# Mutating a minibinder against a pentapeptide repeat protein

Our target is a pentapeptide repeat-containing protein from Pseudomonadota.

Target sequence: MLTHFRLAVFAATALVAASASQAFAFWPFGGDARLDLSPAYAGVCEDCDLSGRILTGARMTHSNFSHSDFSNAVLTRADASHSEFGGADFTQADLSRVRLIDASCPHARFDRARLAQVDARGTDFTRANFAGADVTRMNFAGADLSGADLRNARGLTQAQLDQACGDRWTRVPRGLSVQSCN

Starting binder: SFLDMTKEEFAEYFEKLLATLLRVEAKTLQKIERNGGKATDDDKKELQTVAALMAQLFAQQAEKEAQ

In silico complex, binder last:
């Protein structure tokens, strides 16, 4: 089944590749703090120091930011959909209105982050920390909160959690509950 | 530009970006499987996007090898 999809994808790819160049951008390995705002960015920026950066509206899709430092960064209205943020540090970052659709954020730190109105549909937040984060009107539909700590998150409602899933290690504020992902 | 990388730097970049793209593909295929094998329009668009990004990456590899 996967081999069949890959064969079909490669056939379509041969026809599309000649015209797709402007849809993609690249970061060099390590340390590079500059982000390309071009559409459909795809890059690698593991362990990057992006702390305190102004990245408003940045296009950061289909990219690897694992273990990067975004502490105190301003990412308001950025598009980070389909990207990897495993172990990334967003402590005190402003992520208001970020698109974070189908992203991977296992173990990410959102301590005291502003996450108001983030669209995080389908995102993996397994074991993420939201201590003191503002999650007012954040969209968790289809998100995996297994092992996540939301006990001191602000603005969290049952309606938000009803659309997500978690496990017995998911921590939520008193009076709230989350359904099992299984 | 990828042409400014050493061949060793490019190989590491290639491997890491391909891994990211394969994860996105795998997640999309999993969503299709959970939906009884029925791909939504969004699923199809995402598979096309990943395919285009992988094709560009393989084209970059071929150009790098010719360097």
């Amino acid at each position: 089944m996967l081999t069949h999809f890959r064969l079909a994808v490669f056939a379509a790819t041969a026809l599309v590749a000649a015209s797709a160049s402007q849809a993609f951008a690249f970061w060099p390995f390590g340390g590079d703090a500059r982000l390309d705002l071009s559409p459909a960015y795809a890059g690698v920026c593991e362990d990057c120091d992006l702390s305190g950066r102004i990245l408003t509206g940045a296009r950061m899709t289909h990219s690897n930011f694992s273990h990067s430092d975004f502490s105190n960064a301003v990412l308001t209205r950025a598009d980070a959909s389909h990207s990897e943020f495993g172990g990334a540090d967003f402590t005190q970052a402003d992520l208001s209105r970020v698109r974070l659709i189908d992203a991977s954020c296992p173990h990410a730190r959102f301590d005291r982050a502003r996450l108001a109105q983030v669209d995080a549909r389908g995102t993996d937040f397994t074991r993420a920390n939201f201590a003191g984060a503002d999650v007012t009107r954040m969209n968790f539909a289809g998100a995996d909160l297994s092992g996540a700590d939301l006990r001191n998150a602000r603005g969290l409602t049952q309606a938000q959690l009803d659309q997500a899933c978690g496990d017995r290690w998911t921590r939520v504020p008193r009076g709230l509950s989350v359904q099992s992902c299984n | 530009s990828f042409l400014d990388m050493t061949k060793e730097e490019f190989a590491e970049y290639f491997e890491k970006l391909l891994a990211t793209l394969l994860r996105v593909e795998a997640k999309t295929l999993q969503k299709i499987e959970r939906n009884g094998g029925k791909a939504t329009d969004d699923d199809k668009k995402e598979l096309q996007t990943v395919a285009a990004l992988m094709a560009q990456l393989f084209a970059q590899q071929a150009e790098k090898e010719a360097q």

Every structure and outcome here comes from computational prediction of the interface, not from measurement.

## Thr20Ser + Val24Gln

We begin in the binder's first helix. Thr20 rests against target Ser63 and Glu84, hydrogen-bonding to the latter, while Val24 lies against target His62 and His82.

By the model, this pair is less likely to bind, so the start remains our reference. With no reliable pose, we can only suspect that both positions miss their nonpolar contact.

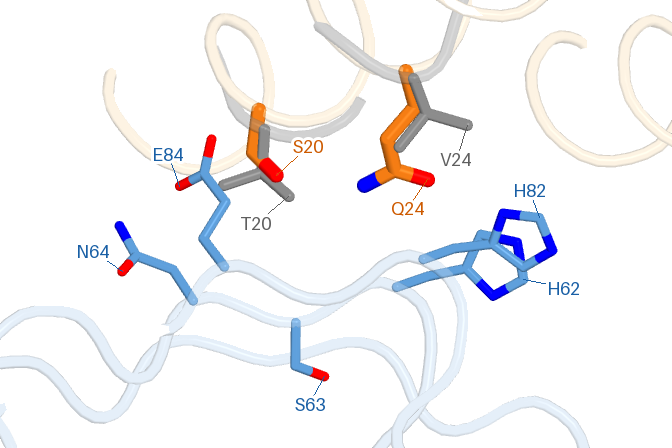
Thr20Ser + Val24Gln near target His62, Ser63, His82 and Glu84, with old side chains gray, new ones orange and target residues blue. Dashes in these pictures mark polar contacts in a single prediction; the text counts only contacts that most of the models share.

## Phe14Ile + Glu46Asp

Binder Phe14 has no steady target contact. Binder Glu46, in the second helix, meets both target histidines, His62 and His82, and hydrogen-bonds to His62.

The model finds binding less likely, and we keep the reference. The pose is uncertain. Aspartate may be too short to reach the histidines, though losing Phe14 could also unsettle the binder.

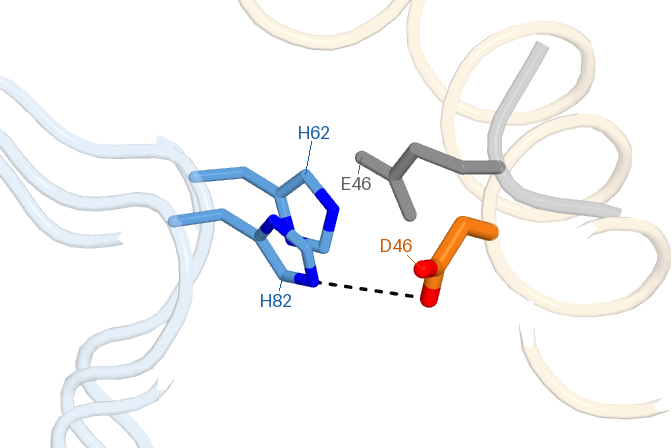
Glu46Asp beside target His62 and His82.

## Lys16Pro + Thr49Asn

Binder Lys16 lies against target Val44 and Glu46, forming a salt bridge with the glutamate. Binder Thr49 only grazes target His62.

Binding becomes far less likely in the model, and both mutations are dropped. No dependable pose emerges. Proline is the natural suspect, since it removes the charge and disrupts helical hydrogen bonding, but it is not tested alone.

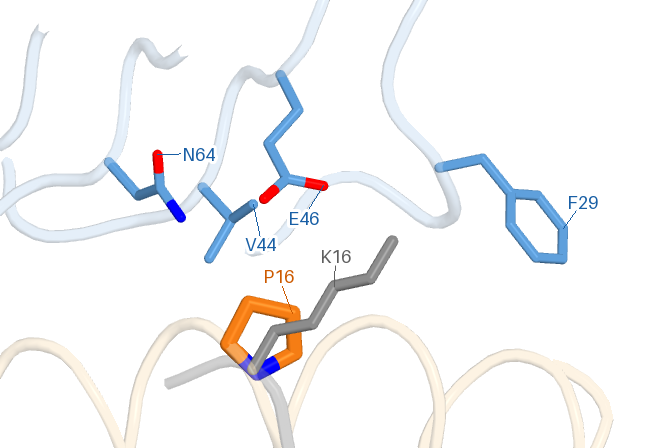
Lys16Pro with target Phe29, Val44, Glu46 and Asn64.

## Val24Leu + Lys27Arg

We return to binder Val24, against the target's histidine pair. Binder Lys27 touches target Asp102 and hydrogen-bonds to the backbone of Gly122.

This design is more likely to bind, by the model, and becomes the reference. Leu24 sits on His62, while Arg27 merely brushes target Glu84, Asp102 and Ser104. As the pose shifts, binder Thr20 trades Glu84 for target Asn64, and Thr49 settles onto His62. Leucine's reach may help, but we cannot divide the credit.

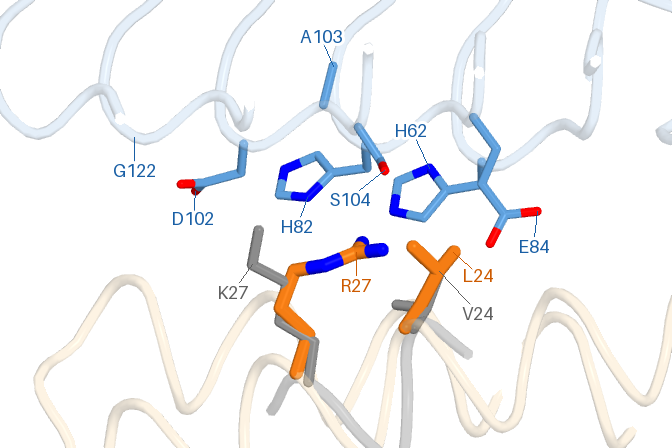
Val24Leu + Lys27Arg among target His62, His82, Glu84, Asp102 and Ser104.

## Leu17Tyr

Binder Leu17 rests on Gly43 and Val44 in a target loop.

With tyrosine here, the model rates binding far more likely, and we have a new reference. The pose adjusts, and Tyr17 covers target Ala42, Gly43 and Val44 while hydrogen-bonding to the backbone of His62. Glycine leaves room for a broad ring, so the gain plausibly comes from covering this loop and anchoring to a neighboring one.

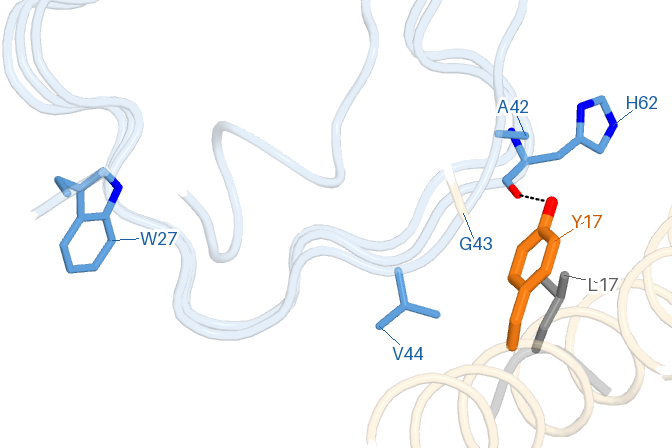
Leu17Tyr with target Trp27, Ala42, Gly43, Val44 and His62.

## Glu25Gln

Binder Glu25 has no lasting contact with the target.

Neutralizing it leaves the design about as likely to bind, by the model, so the reference stands. Gln25 also stays clear. In a shifted pose, binder Arg27 gains a hydrogen bond to the backbone of target Ala103, without evident benefit.

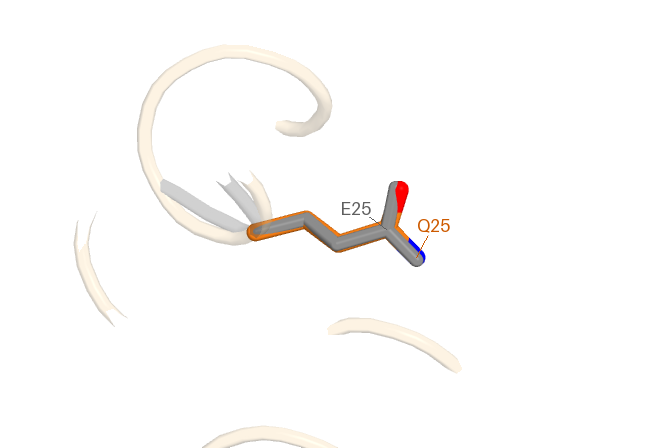
Glu25Gln, with no target residue close enough to draw.

## Met5Glu + Tyr17His

Binder Met5, in a loop, has no steady partner. Tyr17 spans target Ala42 to Val44 and bonds to the His62 backbone.

The model judges this variant far less likely to bind, and we discard it. Glu5 finds no partner either. In a different pose, His17 still touches Gly43 and Val44 but hydrogen-bonds to the Ala42 backbone instead. The smaller ring probably cannot bridge the two loops.

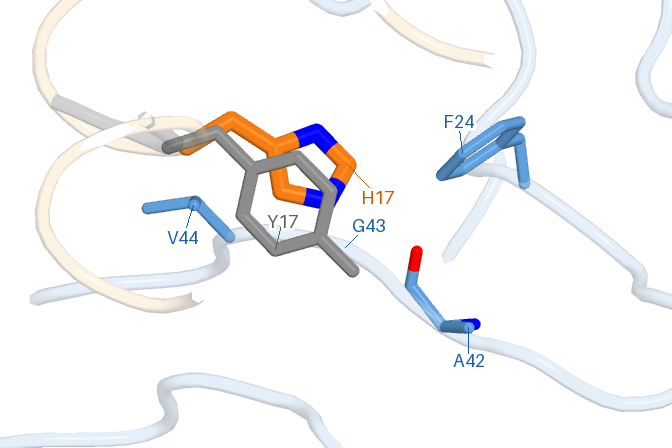
Tyr17His with target Phe24, Ala42, Gly43 and Val44.

## Tyr13Phe + Arg27Ser

Binder Tyr13 lies on target Gly43 and Val44. In the current reference, Arg27 forms a salt bridge with target Glu84.

The modelled likelihood of binding hardly moves, and neither mutation is kept. Phe13 retains Val44, while Ser27 loses touch with the target. Binder Thr20 gives up its hydrogen bond to target Asn64, and Leu53 gains target Phe26. Either the lost contacts matter little, or the shifted pose compensates.

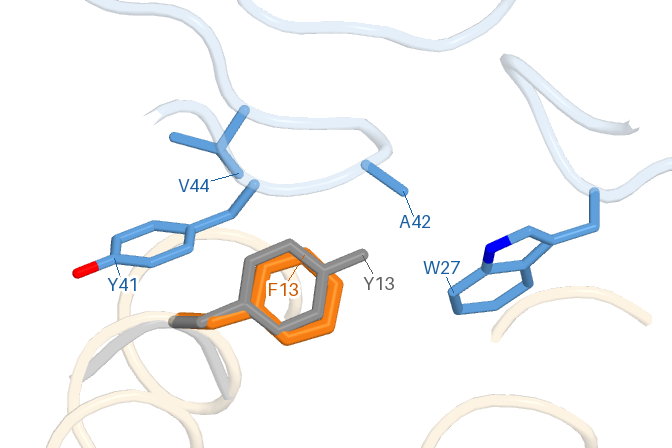
Tyr13Phe with target Trp27, Tyr41, Ala42 and Val44.

## Glu12Lys + Arg27Lys

Binder Glu12 now has no steady target contact, while Arg27 pairs with target Glu84.

Together, these mutations make binding more likely, by the model, and give us a new reference. Lys12 has no stable partner. The restored Lys27 hydrogen-bonds to the backbones of target Asp102 and Ala103, and the shifted pose brings binder Leu24 onto His82. Those contacts may explain the gain, although the charge reversal at 12 could contribute.

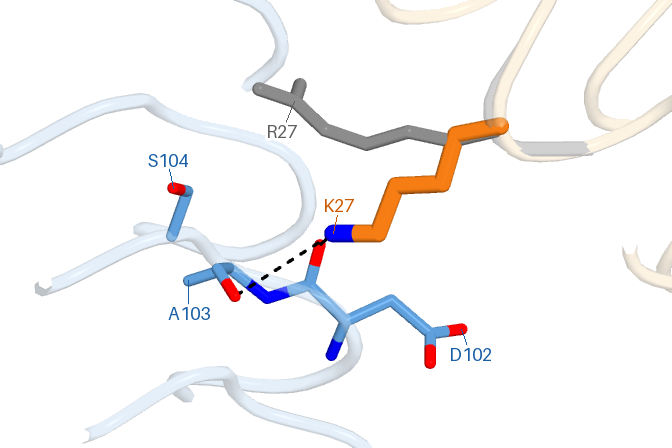
Arg27Lys beside target Asp102, Ala103 and Ser104.

## Leu24Ile

Binder Leu24 lies against both target His62 and His82.

Isoleucine is about equally likely to bind in the model, so leucine stays. Ile24 touches both histidines despite a shift in pose, suggesting that nonpolar bulk matters more here than branching.

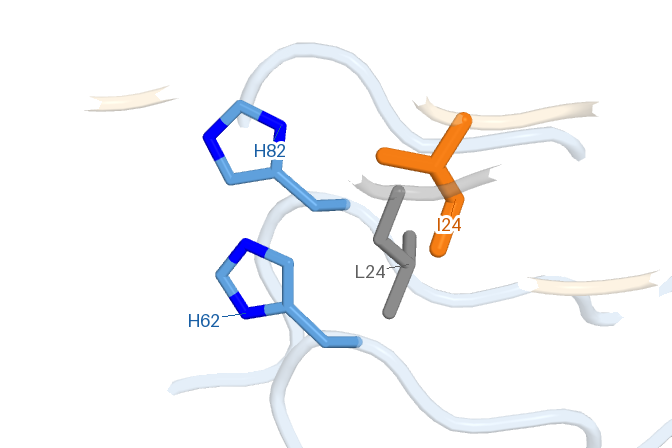
Leu24Ile against target His62 and His82.

## Arg23Tyr + Gln60Glu

Binder Arg23 makes a salt bridge with target Glu84. Binder Gln60 scarcely reaches target Phe26.

By the model, binding is now far less likely, and the reference is unchanged. Tyr23 touches Glu84 but cannot pair with its charge, Glu60 lies against Phe26, and binder Leu24 slips off His82. Both the lost salt bridge and an acid beside a nonpolar ring could be costly.

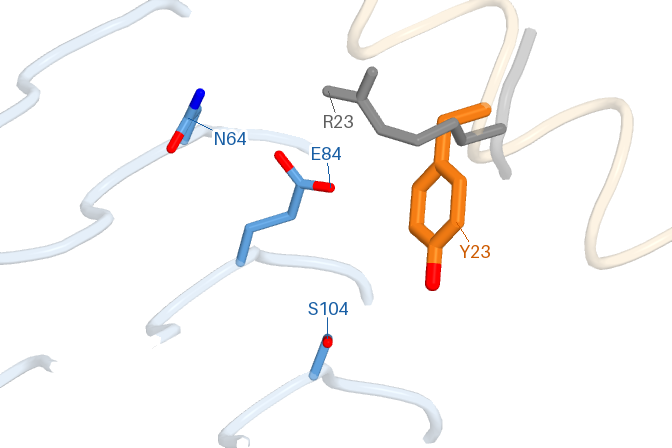
Arg23Tyr with target Asn64, Glu84 and Ser104.

## Tyr17Trp + Thr20Val

Binder Tyr17 links the target's Ala42 to Val44 stretch with the His62 backbone. Binder Thr20 touches and hydrogen-bonds to target Asn64.

This combination comes out far less likely to bind, by the model, and is set aside. Trp17 keeps all of tyrosine's partners, including the backbone bond. Val20 still touches Asn64 but has no hydroxyl to offer. That loss may matter, yet a similar one was tolerated with Tyr13Phe + Arg27Ser, so the contacts do not fully explain the drop.

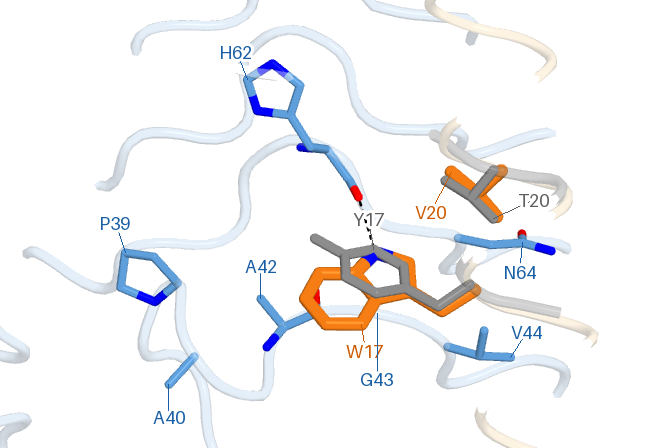
Tyr17Trp + Thr20Val with target Ala42, Gly43, Val44, His62 and Asn64.

## Leu29Val

Binder Leu29 makes no consistent target contact.

The model sees binding as about equally likely, and we retain the reference. Val29 is likewise uninvolved. Elsewhere, binder Phe2 meets target Phe26 and Lys12 meets target Phe29, to no apparent advantage.

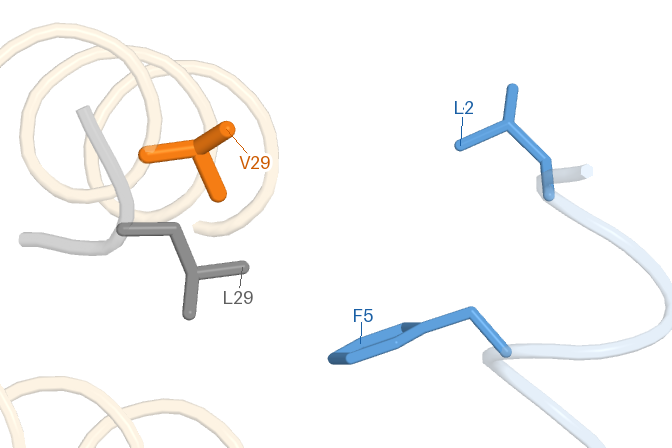
Leu29Val with target Leu2 and Phe5.

## Leu18Met

Binder Leu18, next to Tyr17, does not steadily touch the target.

Methionine leaves the predicted chance of binding much the same and is not adopted. It makes no steady contact either, as we might expect of a conservative swap outside the interface.

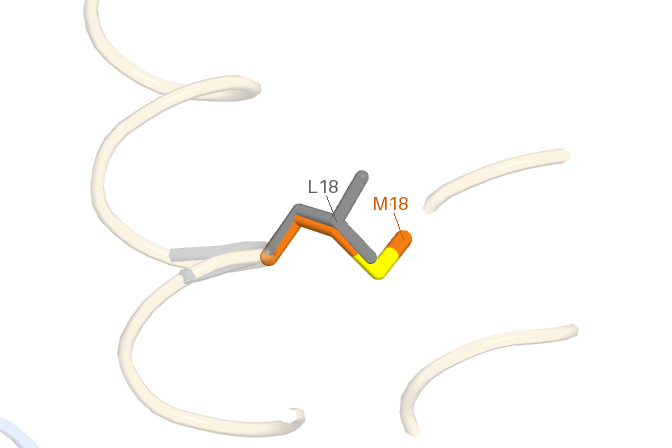
Leu18Met, with no target residue near enough to show.

## Leu29His + Ala52Val

Binder Leu29 lacks a target partner, and Ala52 just brushes Val16 in a target helix.

Binding is neither more nor less likely to any real degree, by the model, so the reference holds. The pose moves, His29 remains unengaged, and Val52 only skims target Thr13. Both positions seem too peripheral to matter much.

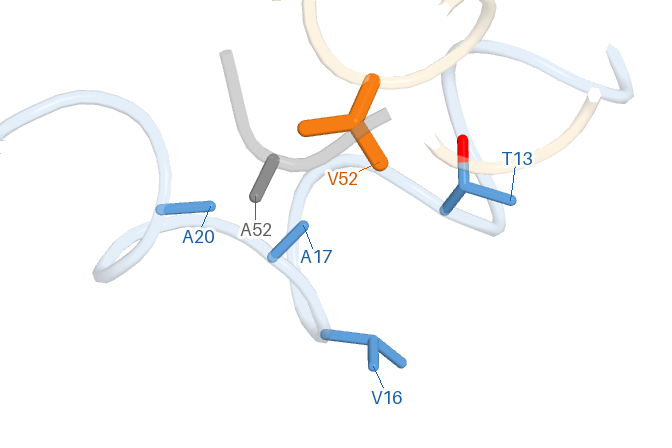
Ala52Val near target Thr13, Val16, Ala17 and Ala20.

## Ser1Met + Tyr17His

Ser1, at the binder's tip, has no steady contact. Tyr17 covers target Ala42 to Val44 and bonds to the His62 backbone.

The model makes this variant far less likely to bind, and we reject it. Met1 stays unengaged. His17 keeps only Gly43 and Val44, and binder Tyr13 loses Gly43 as the pose shifts. Histidine has now fared badly alongside two different noncontacting mutations, which points to position 17 as the cause.

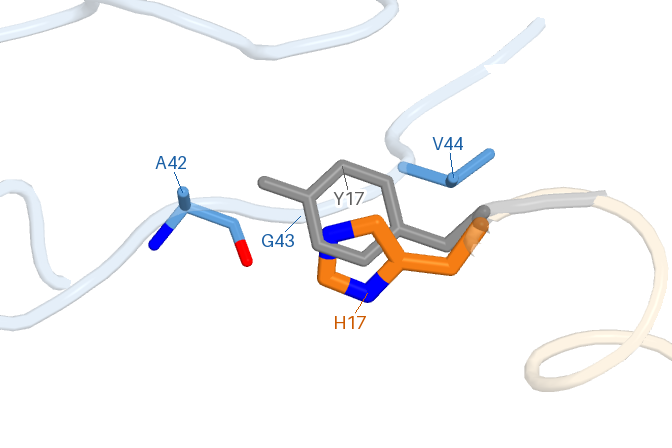
Tyr17His beside target Ala42, Gly43 and Val44.

## What this target wants

The best design is the reference reached with Glu12Lys + Arg27Lys. Because position 27 returns to lysine, it differs from the start by Glu12Lys + Leu17Tyr + Val24Leu. By the model, it is far more likely to bind than the start, and its interface is confidently predicted.

Final binder: SFLDMTKEEFAKYFEKYLATLLRLEAKTLQKIERNGGKATDDDKKELQTVAALMAQLFAQQAEKEAQ

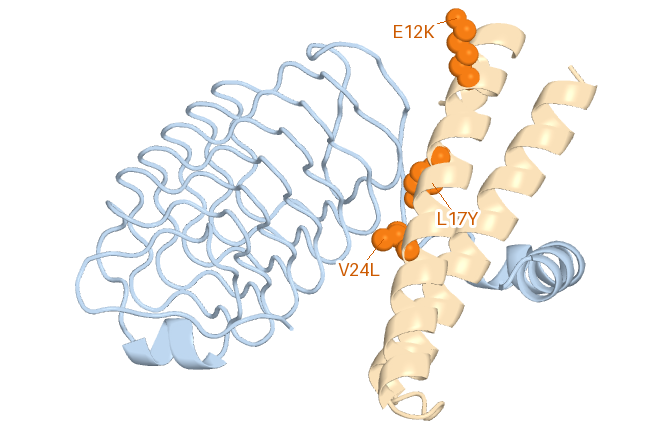
The final complex, with the target pale blue, the binder pale orange and side chains that differ from the start as orange spheres.

Above all, the predictions favor tyrosine at binder position 17, covering target Ala42 to Val44 and bonding to the His62 backbone, with an aromatic neighbor at 13. Against target His62 and His82, they favor leucine or isoleucine at 24 and a hydrogen-bonding glutamate at 46. Binder Thr49 and Leu53 also lean on His62.

Around this center, the favored design uses positive side chains. Binder Lys16, Arg23 and Lys31 pair with target Glu46, Glu84 and Asp102, respectively, while Lys27 bonds to the target backbone. Binder Thr20 offers a hydroxyl to target Asn64.

The predictions argue against histidine at 17 and, more tentatively because each came with another mutation, against proline at 16, replacing Thr20 or Arg23, glutamine at 24 and a shorter acid at 46. The changes tried at 18, 25, 29 and 52 make little predicted difference.